Q: The target is bacteriophage HK97-gp10, a tail component: MTDCAKVFETALAAGNAALEAAKPTPMTVVGGGERYFVSEGACGFAWVAFKGNTKFGRWAKKVGVARAAYPTGMQYWVSQGGQSVDRKEAFARAFAAVLNSNGIEAYANYRMD

The starting antibody Fv, numbered sequentially along each chain, is: VH: QVQLVQSGAEVKKPGSSVKVSCKASGGTFKKYDISWVRQAPGQGLEWMGWIFVFDGMTNYAQKFQGRVIITADESSNTAYMELNSLKSEDTAVYYCAKWEAVDDDDDPSDVSEVREIWGQGTMVTVSS VL: DIVLTQTPLSLPVSLGDQASISCRSSQSLLNSFGVNVLHWYLQKPGQSPKLLIYKASDRASGVPDRFSGSGSGTDFTLKISRVEAEDLGVYFCSQSLDFLSITFGAGTKLELK

This is the structural model for those sequences.
């Protein structure tokens, strides 16, 4: 039981470190005849999908740190990194890597807004 | 038993807004995922977005991005869907739904059973 | 967006008939875990949708075994072995592979001849 919380804390720490180290691809946005430089790159979402029928999955659902995916599985949605999809993806990949290293099948996902 | 009870029918003018409530009873509201789905008369179903009550995270369908706001109030166990800048094509029945697998506390062997709970629907009519 | 195409749109039957409804997806509905995230609903007049089948072939709680789902990837079928009066209504397929763009088929009305 405490092992699941430690894995989750380790995954968060890895995710935050990767998020902070990320180097988003800058972009220029044109609006109203003006040009705007966006150093943080494109907006988007990221999440980590992991199996819900595992000790970790049941723990995560019970304590409410991740949402249930329909119809099965669990998702941790990255709230960190503001709007930057590049930072959120970096978080999700590092988070998922920690889960996989602890025997929890997990996949990082992202989508540009 | 989880139940979702929605607010009553509304008639709205074009350009106005509507806010439909979805009150939950049973279960632990903070752990809910609440989705909103609409259905125009005689038409199919159209997903609008969801909210994860635990942290207030929302995701909206692209079609509604910028017009829809989904919120939750833990003190009243109520989720809300607000749709702005209403048009006649927004005339529909609006449903809230909770889509969740349910674990048995003492028997994890059968993998969570899927449970879907739908509200009764709220008719929103947009007419001039 | 993942497009779901249902056929037929109207299916007249007599009670006791076998009924078959097709749902074709514009792309594969297998997720990272190898699960087909395709579901079937029945909606009776004046009611909210009710889940019948999830993950292509698993019956929801309380659904009679005369309902069966099959298929994988892009092509899916719902069968009713012996239609009863309570089975009349509109059947929808739905996909939840893309959590940012959940979509539904247009529906198949199962009605008496």

A: All structures and outcomes here come from computational prediction rather than from an assay.

Q: Binder residue L:Ser32, in CDR-L1, rests against the target's Tyr107. Suppose asparagine were introduced in its place. What would happen to binding?

A: It is predicted to improve, so L:Asn32 enters the parent sequence. It keeps the Tyr107 contact and adds a hydrogen bond to the target's Asn109, probably because the longer amide reaches further. That seems to outweigh a lost bond between H:Lys31 and the backbone of the target's Lys62.

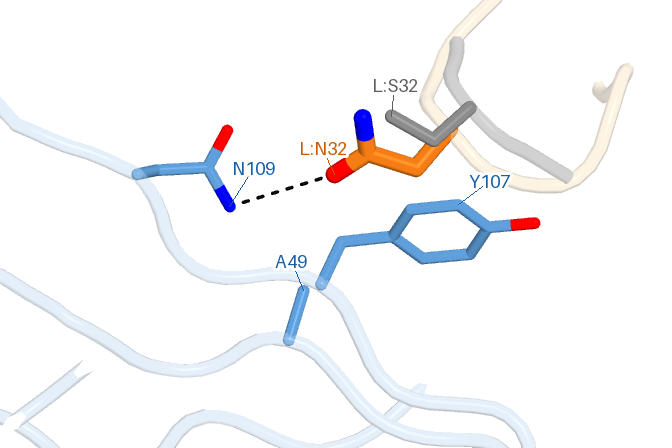
Asparagine (orange) in place of L:Ser32 (gray), with the target's Ala49, Tyr107 and Asn109 in blue. Only one of the repeated predictions is pictured each time, with dashes for its possible hydrogen bonds; only those that persist from model to model count as bonds in the text.

Q: L:Val37 only grazes the target's Pro71. Is isoleucine there an upgrade over the parent sequence?

A: Yes, a predicted upgrade, and it is kept. Isoleucine sits firmly against Pro71, its extra carbon plausibly closing a gap beside the nonpolar ring. L:Phe99 also gains contact with the target's Trp77.

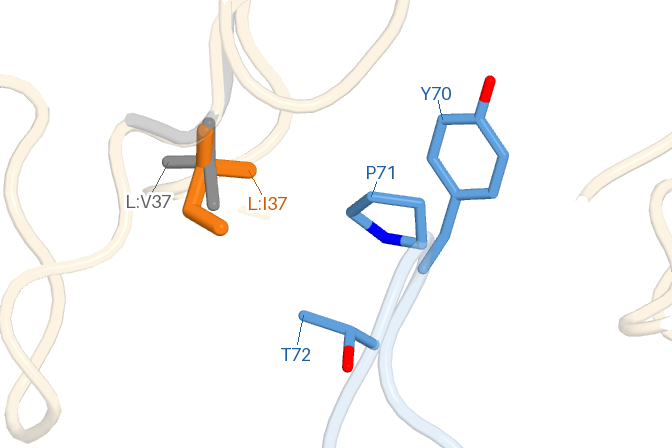
Isoleucine in place of L:Val37, with the target's Tyr70, Pro71 and Thr72.

Q: L:Asn31 has no steady contact with the target. Does serine in its place make the binder less effective?

A: Yes, less effective in the model, so asparagine stays. Serine makes no steady contact either, leaving the decline unexplained by the interface. Asparagine may help shape CDR-L1.

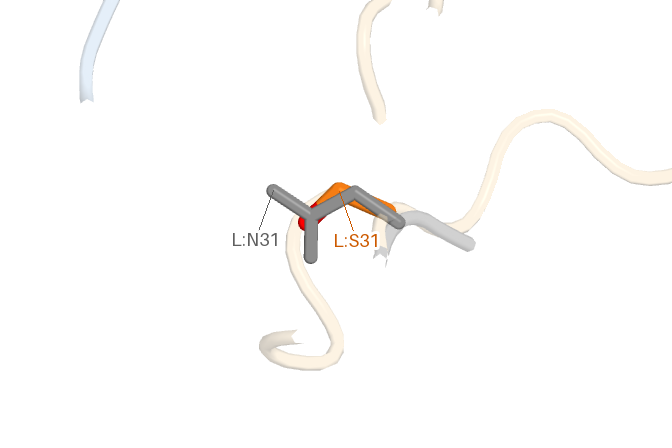
Serine in place of L:Asn31, with no target residue close enough to draw.

Q: L:Leu100, in CDR-L3, lies against the target's Arg111. Is an asparagine variant better, worse or the same?

A: About the same by prediction, and leucine remains. Asparagine leans on the target's Phe45 instead, apparently an even trade.

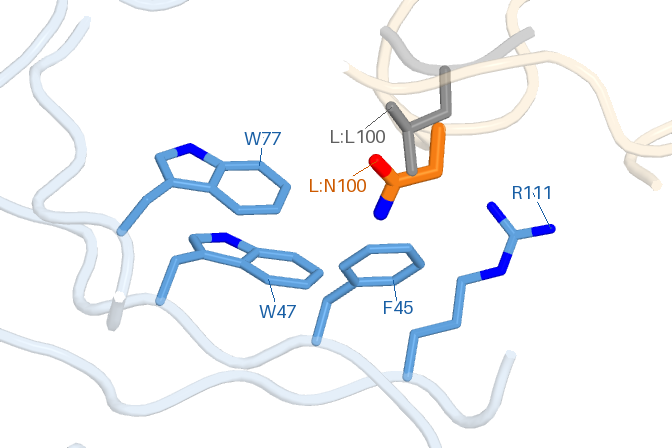
Asparagine in place of L:Leu100, with the target's Phe45, Trp47, Trp77 and Arg111.

Q: L:Ser96 touches the target's Tyr70 and hydrogen-bonds to its backbone, while L:Asp98 forms a salt bridge with Arg111. What would you anticipate from alanine in place of L:Ser96 and glycine in place of L:Asp98?

A: A predicted decline, so neither is kept. Alanine has no steady contact, and glycine just brushes the target's Trp47. Losing both polar links probably costs more than L:Leu100 gains against the target's Trp47 and Trp77, but the two substitutions cannot be judged separately.

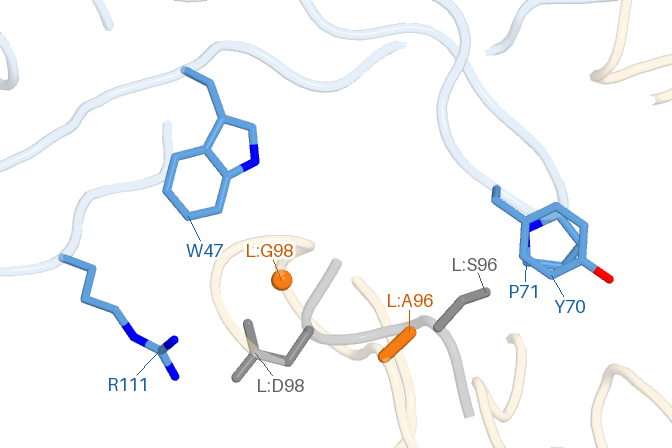
Alanine in place of L:Ser96 and glycine in place of L:Asp98, with the target's Trp47, Tyr70, Pro71 and Arg111.

Q: H:Asp110, in CDR-H3, skims the target's Asn53, and L:Leu100 still meets Arg111. Do arginine in place of H:Asp110 and proline in place of L:Leu100 improve recognition?

A: Yes, predicted recognition improves, and both join the parent sequence. Arginine still only skims Asn53, while proline settles against the target's Trp77, a natural pairing of rings. The pose shifts: L:Asp98 gains the target's Trp47 and L:Phe99 gains Ala69 and Tyr70, while some packing on Ala68, Thr72 and Gln75 is lost. The new seating may explain the gain, though neither substitution can claim it alone.

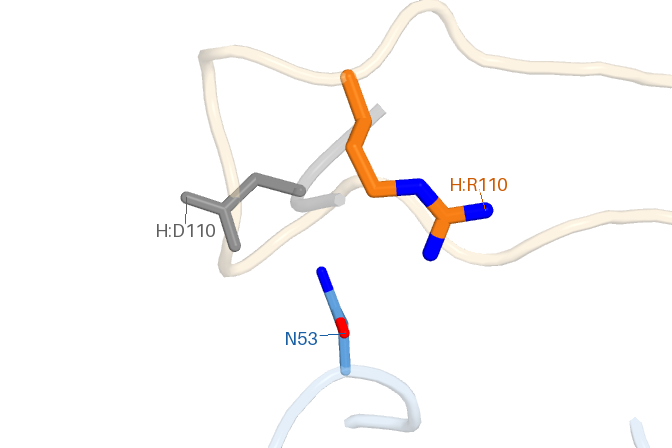
Arginine in place of H:Asp110 with the target's Asn53, the old binder laid onto the new pose.

Q: H:Trp50 lies against the target's Arg67, and H:Glu116 hydrogen-bonds to its Tyr70. Suppose aspartate replaced H:Trp50 and isoleucine replaced H:Glu116. What would happen?

A: Binding is predicted to weaken, and both are dropped. Aspartate hardly reaches Arg67 despite its opposite charge, and isoleucine, unable to form the hydrogen bond, has no steady contact. H:Val114 and L:His39 also lose Tyr70. Despite new contacts elsewhere, a looser hold on that tyrosine is a plausible cause, though either substitution could contribute.

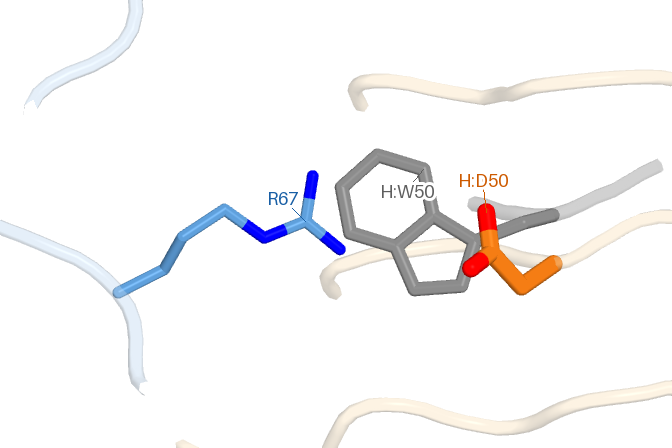
Aspartate in place of H:Trp50, with the target's Arg67.

Q: H:Asn59 lightly touches the target's Phe45, Trp77 and Arg111, and H:Ala101 rests on its Pro71. Are glutamine in place of H:Asn59 and aspartate in place of H:Ala101 an upgrade?

A: No, the model calls it a sideways move, and the parent sequence stands. Glutamine presses on Trp77, and aspartate exchanges Pro71 for a salt bridge with the target's Lys61. The gains may merely offset the lost packing.

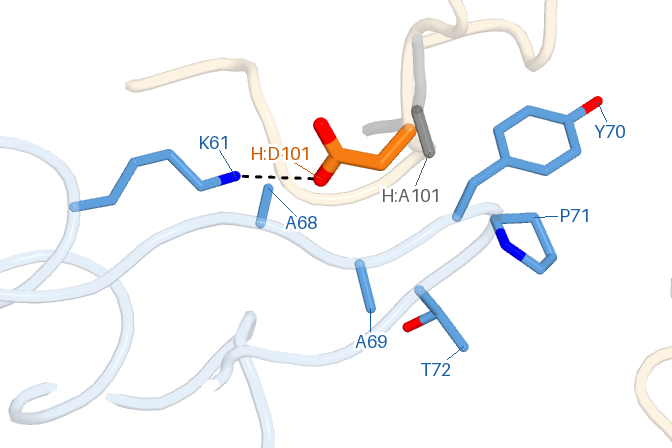
Aspartate in place of H:Ala101, with the target's Lys61 and Ala68 through Thr72.

Q: H:Ser109 makes no steady target contact. Does glycine there render the binder less effective?

A: No, it is predicted to be about equally effective, and serine stays. Glycine only brushes the target's Asn53 and Arg58, so this position seems to contribute little.

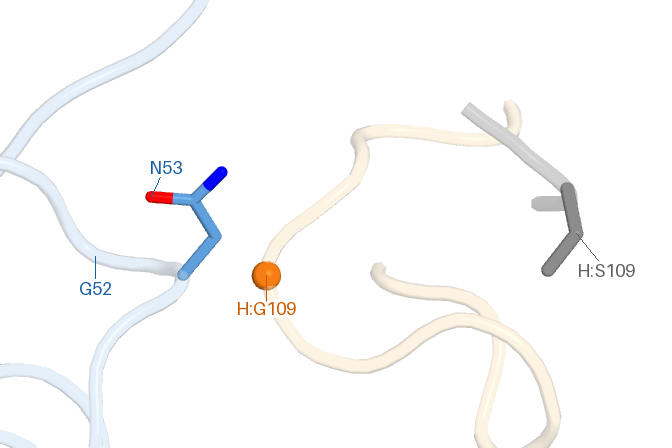
Glycine in place of H:Ser109 with the target's Gly52 and Asn53, the old binder laid onto the new pose.

Q: L:Asn32 touches the target's Tyr107 and bonds to Asn109. L:Phe99 covers its Ala69 and Tyr70, with a backbone hydrogen bond to Gln75. Is a variant with phenylalanine in place of L:Asn32 and aspartate in place of L:Phe99 better, worse or the same?

A: Far worse in the prediction, so it is discarded. Phenylalanine keeps Tyr107 but cannot bond to Asn109, and aspartate holds no steady contact. Other residues lose the target's Trp47, Ala49 and Pro71, although CDR-H2 gains some packing. A small charged group probably suits the patch under L:Phe99 poorly, but the lost Asn109 bond may matter too.

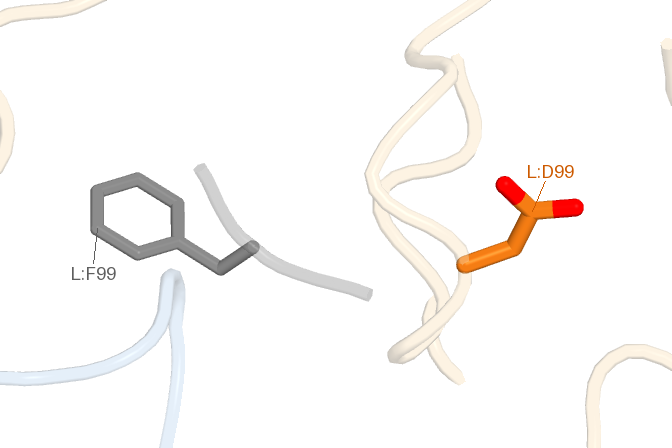
Aspartate in place of L:Phe99, the old binder laid onto the new pose, with no target residue close enough to draw.

Q: H:Phe52 leans on the target's Arg67, and H:Asn59 still grazes Phe45, Trp77 and Arg111. What would you anticipate from tyrosine in place of each?

A: Essentially no predicted change, so neither is carried forward. H:Tyr52 keeps Arg67, while H:Tyr59 lies against Phe45 and Arg111 and hydrogen-bonds to the latter. The contacts do not explain why these additions bring no benefit.

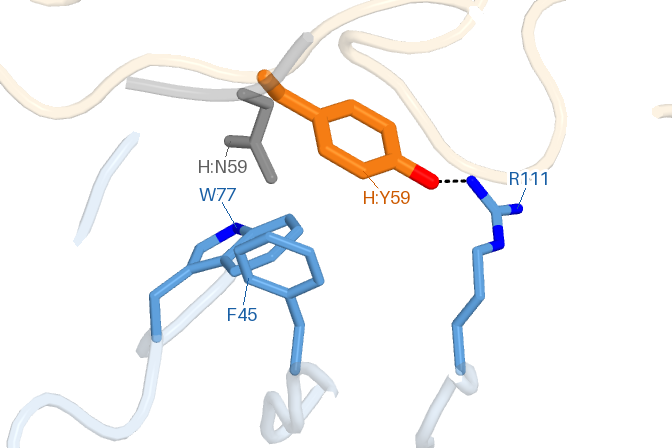
Tyrosine in place of H:Asn59, with the target's Phe45, Trp77 and Arg111.

Q: H:Trp50 still meets the target's Arg67. Does tyrosine in its place improve recognition?

A: No, predicted recognition is about the same, and tryptophan remains. The smaller ring scarcely reaches Arg67, suggesting that close packing here is dispensable. The earlier decline with aspartate may therefore reflect its charge, the missing ring or the accompanying loss of H:Glu116.

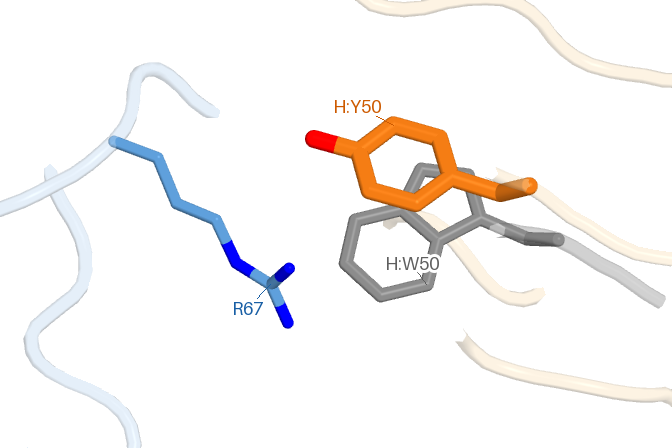
Tyrosine in place of H:Trp50, with the target's Arg67.

Q: L:Phe33 nestles among the target's Ala49, Phe50, Lys51, Glu105 and Tyr107. Suppose tyrosine took its place. What would happen?

A: Binding is predicted to weaken sharply, so phenylalanine stays. Tyrosine adds hydrogen bonds to the backbone of Lys51 and Glu105 but loses Ala49. Accommodating the hydroxyl may push the ring out of a snug seat, at a cost the new bonds do not repay.

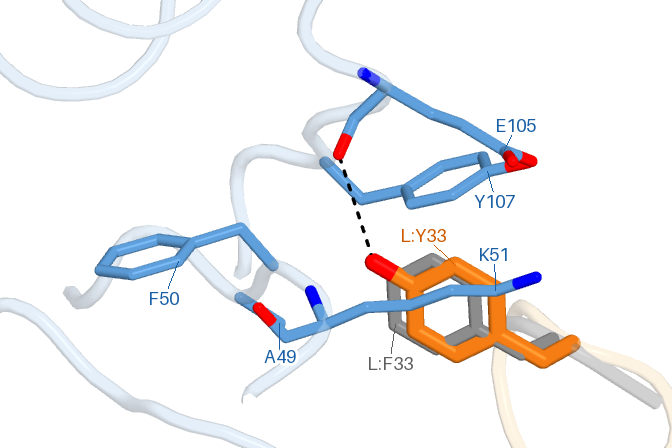
Tyrosine in place of L:Phe33, with the target's Ala49, Phe50, Lys51, Glu105 and Tyr107.

Q: H:Asp104 has no steady target contact. Is glutamate there an upgrade?

A: No, it is a predicted sideways move and is not kept. Glutamate has the same charge and only grazes the target's Asn53, probably too lightly to matter.

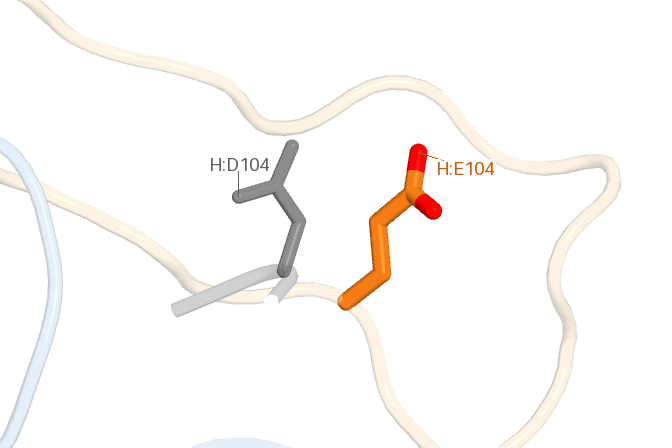
Glutamate in place of H:Asp104, the old binder laid onto the new pose, with no target residue close enough to draw.

Q: Which design is best overall?

A: The one from the sixth step, carrying L:Asn32, L:Ile37, L:Pro100 and H:Arg110. It is predicted to bind far better than the start, with a confidently modelled interface.

Its sequence is: VH: QVQLVQSGAEVKKPGSSVKVSCKASGGTFKKYDISWVRQAPGQGLEWMGWIFVFDGMTNYAQKFQGRVIITADESSNTAYMELNSLKSEDTAVYYCAKWEAVDDDDDPSRVSEVREIWGQGTMVTVSS VL: DIVLTQTPLSLPVSLGDQASISCRSSQSLLNNFGVNILHWYLQKPGQSPKLLIYKASDRASGVPDRFSGSGSGTDFTLKISRVEAEDLGVYFCSQSLDFPSITFGAGTKLELK

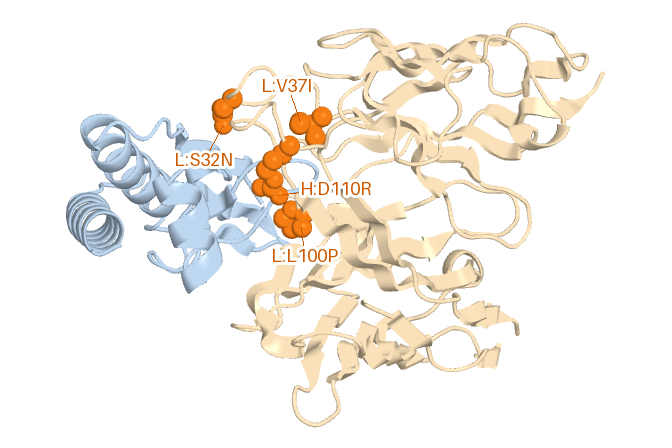
The final complex, with the target pale blue, the binder pale orange and side chains that differ from the start as orange spheres.

Q: What does this target want from a binder?

A: The predictions favor a close hold on the target's Tyr70 and Pro71. L:Ile37, L:Phe99, L:His39, H:Trp99 and H:Val114 supply nonpolar or ring surfaces there, while L:Ser96 and H:Glu116 supply hydrogen bonds. On the neighboring strands, they favor phenylalanine at L:33 against the target's Ala49 and Tyr107, and a small amide at L:32 reaching Asn109. L:Pro100 against the target's Trp77 is favored together with H:Arg110.

They disfavor a hydroxyl on L:Phe33 and serine in place of L:Asn31. On evidence from paired substitutions only, they also argue against a charge at L:99 and against stripping polar groups from L:96, L:98 or H:116. Extra contacts from H:59 and conservative changes at H:50, H:104 and H:109 bring no predicted gain.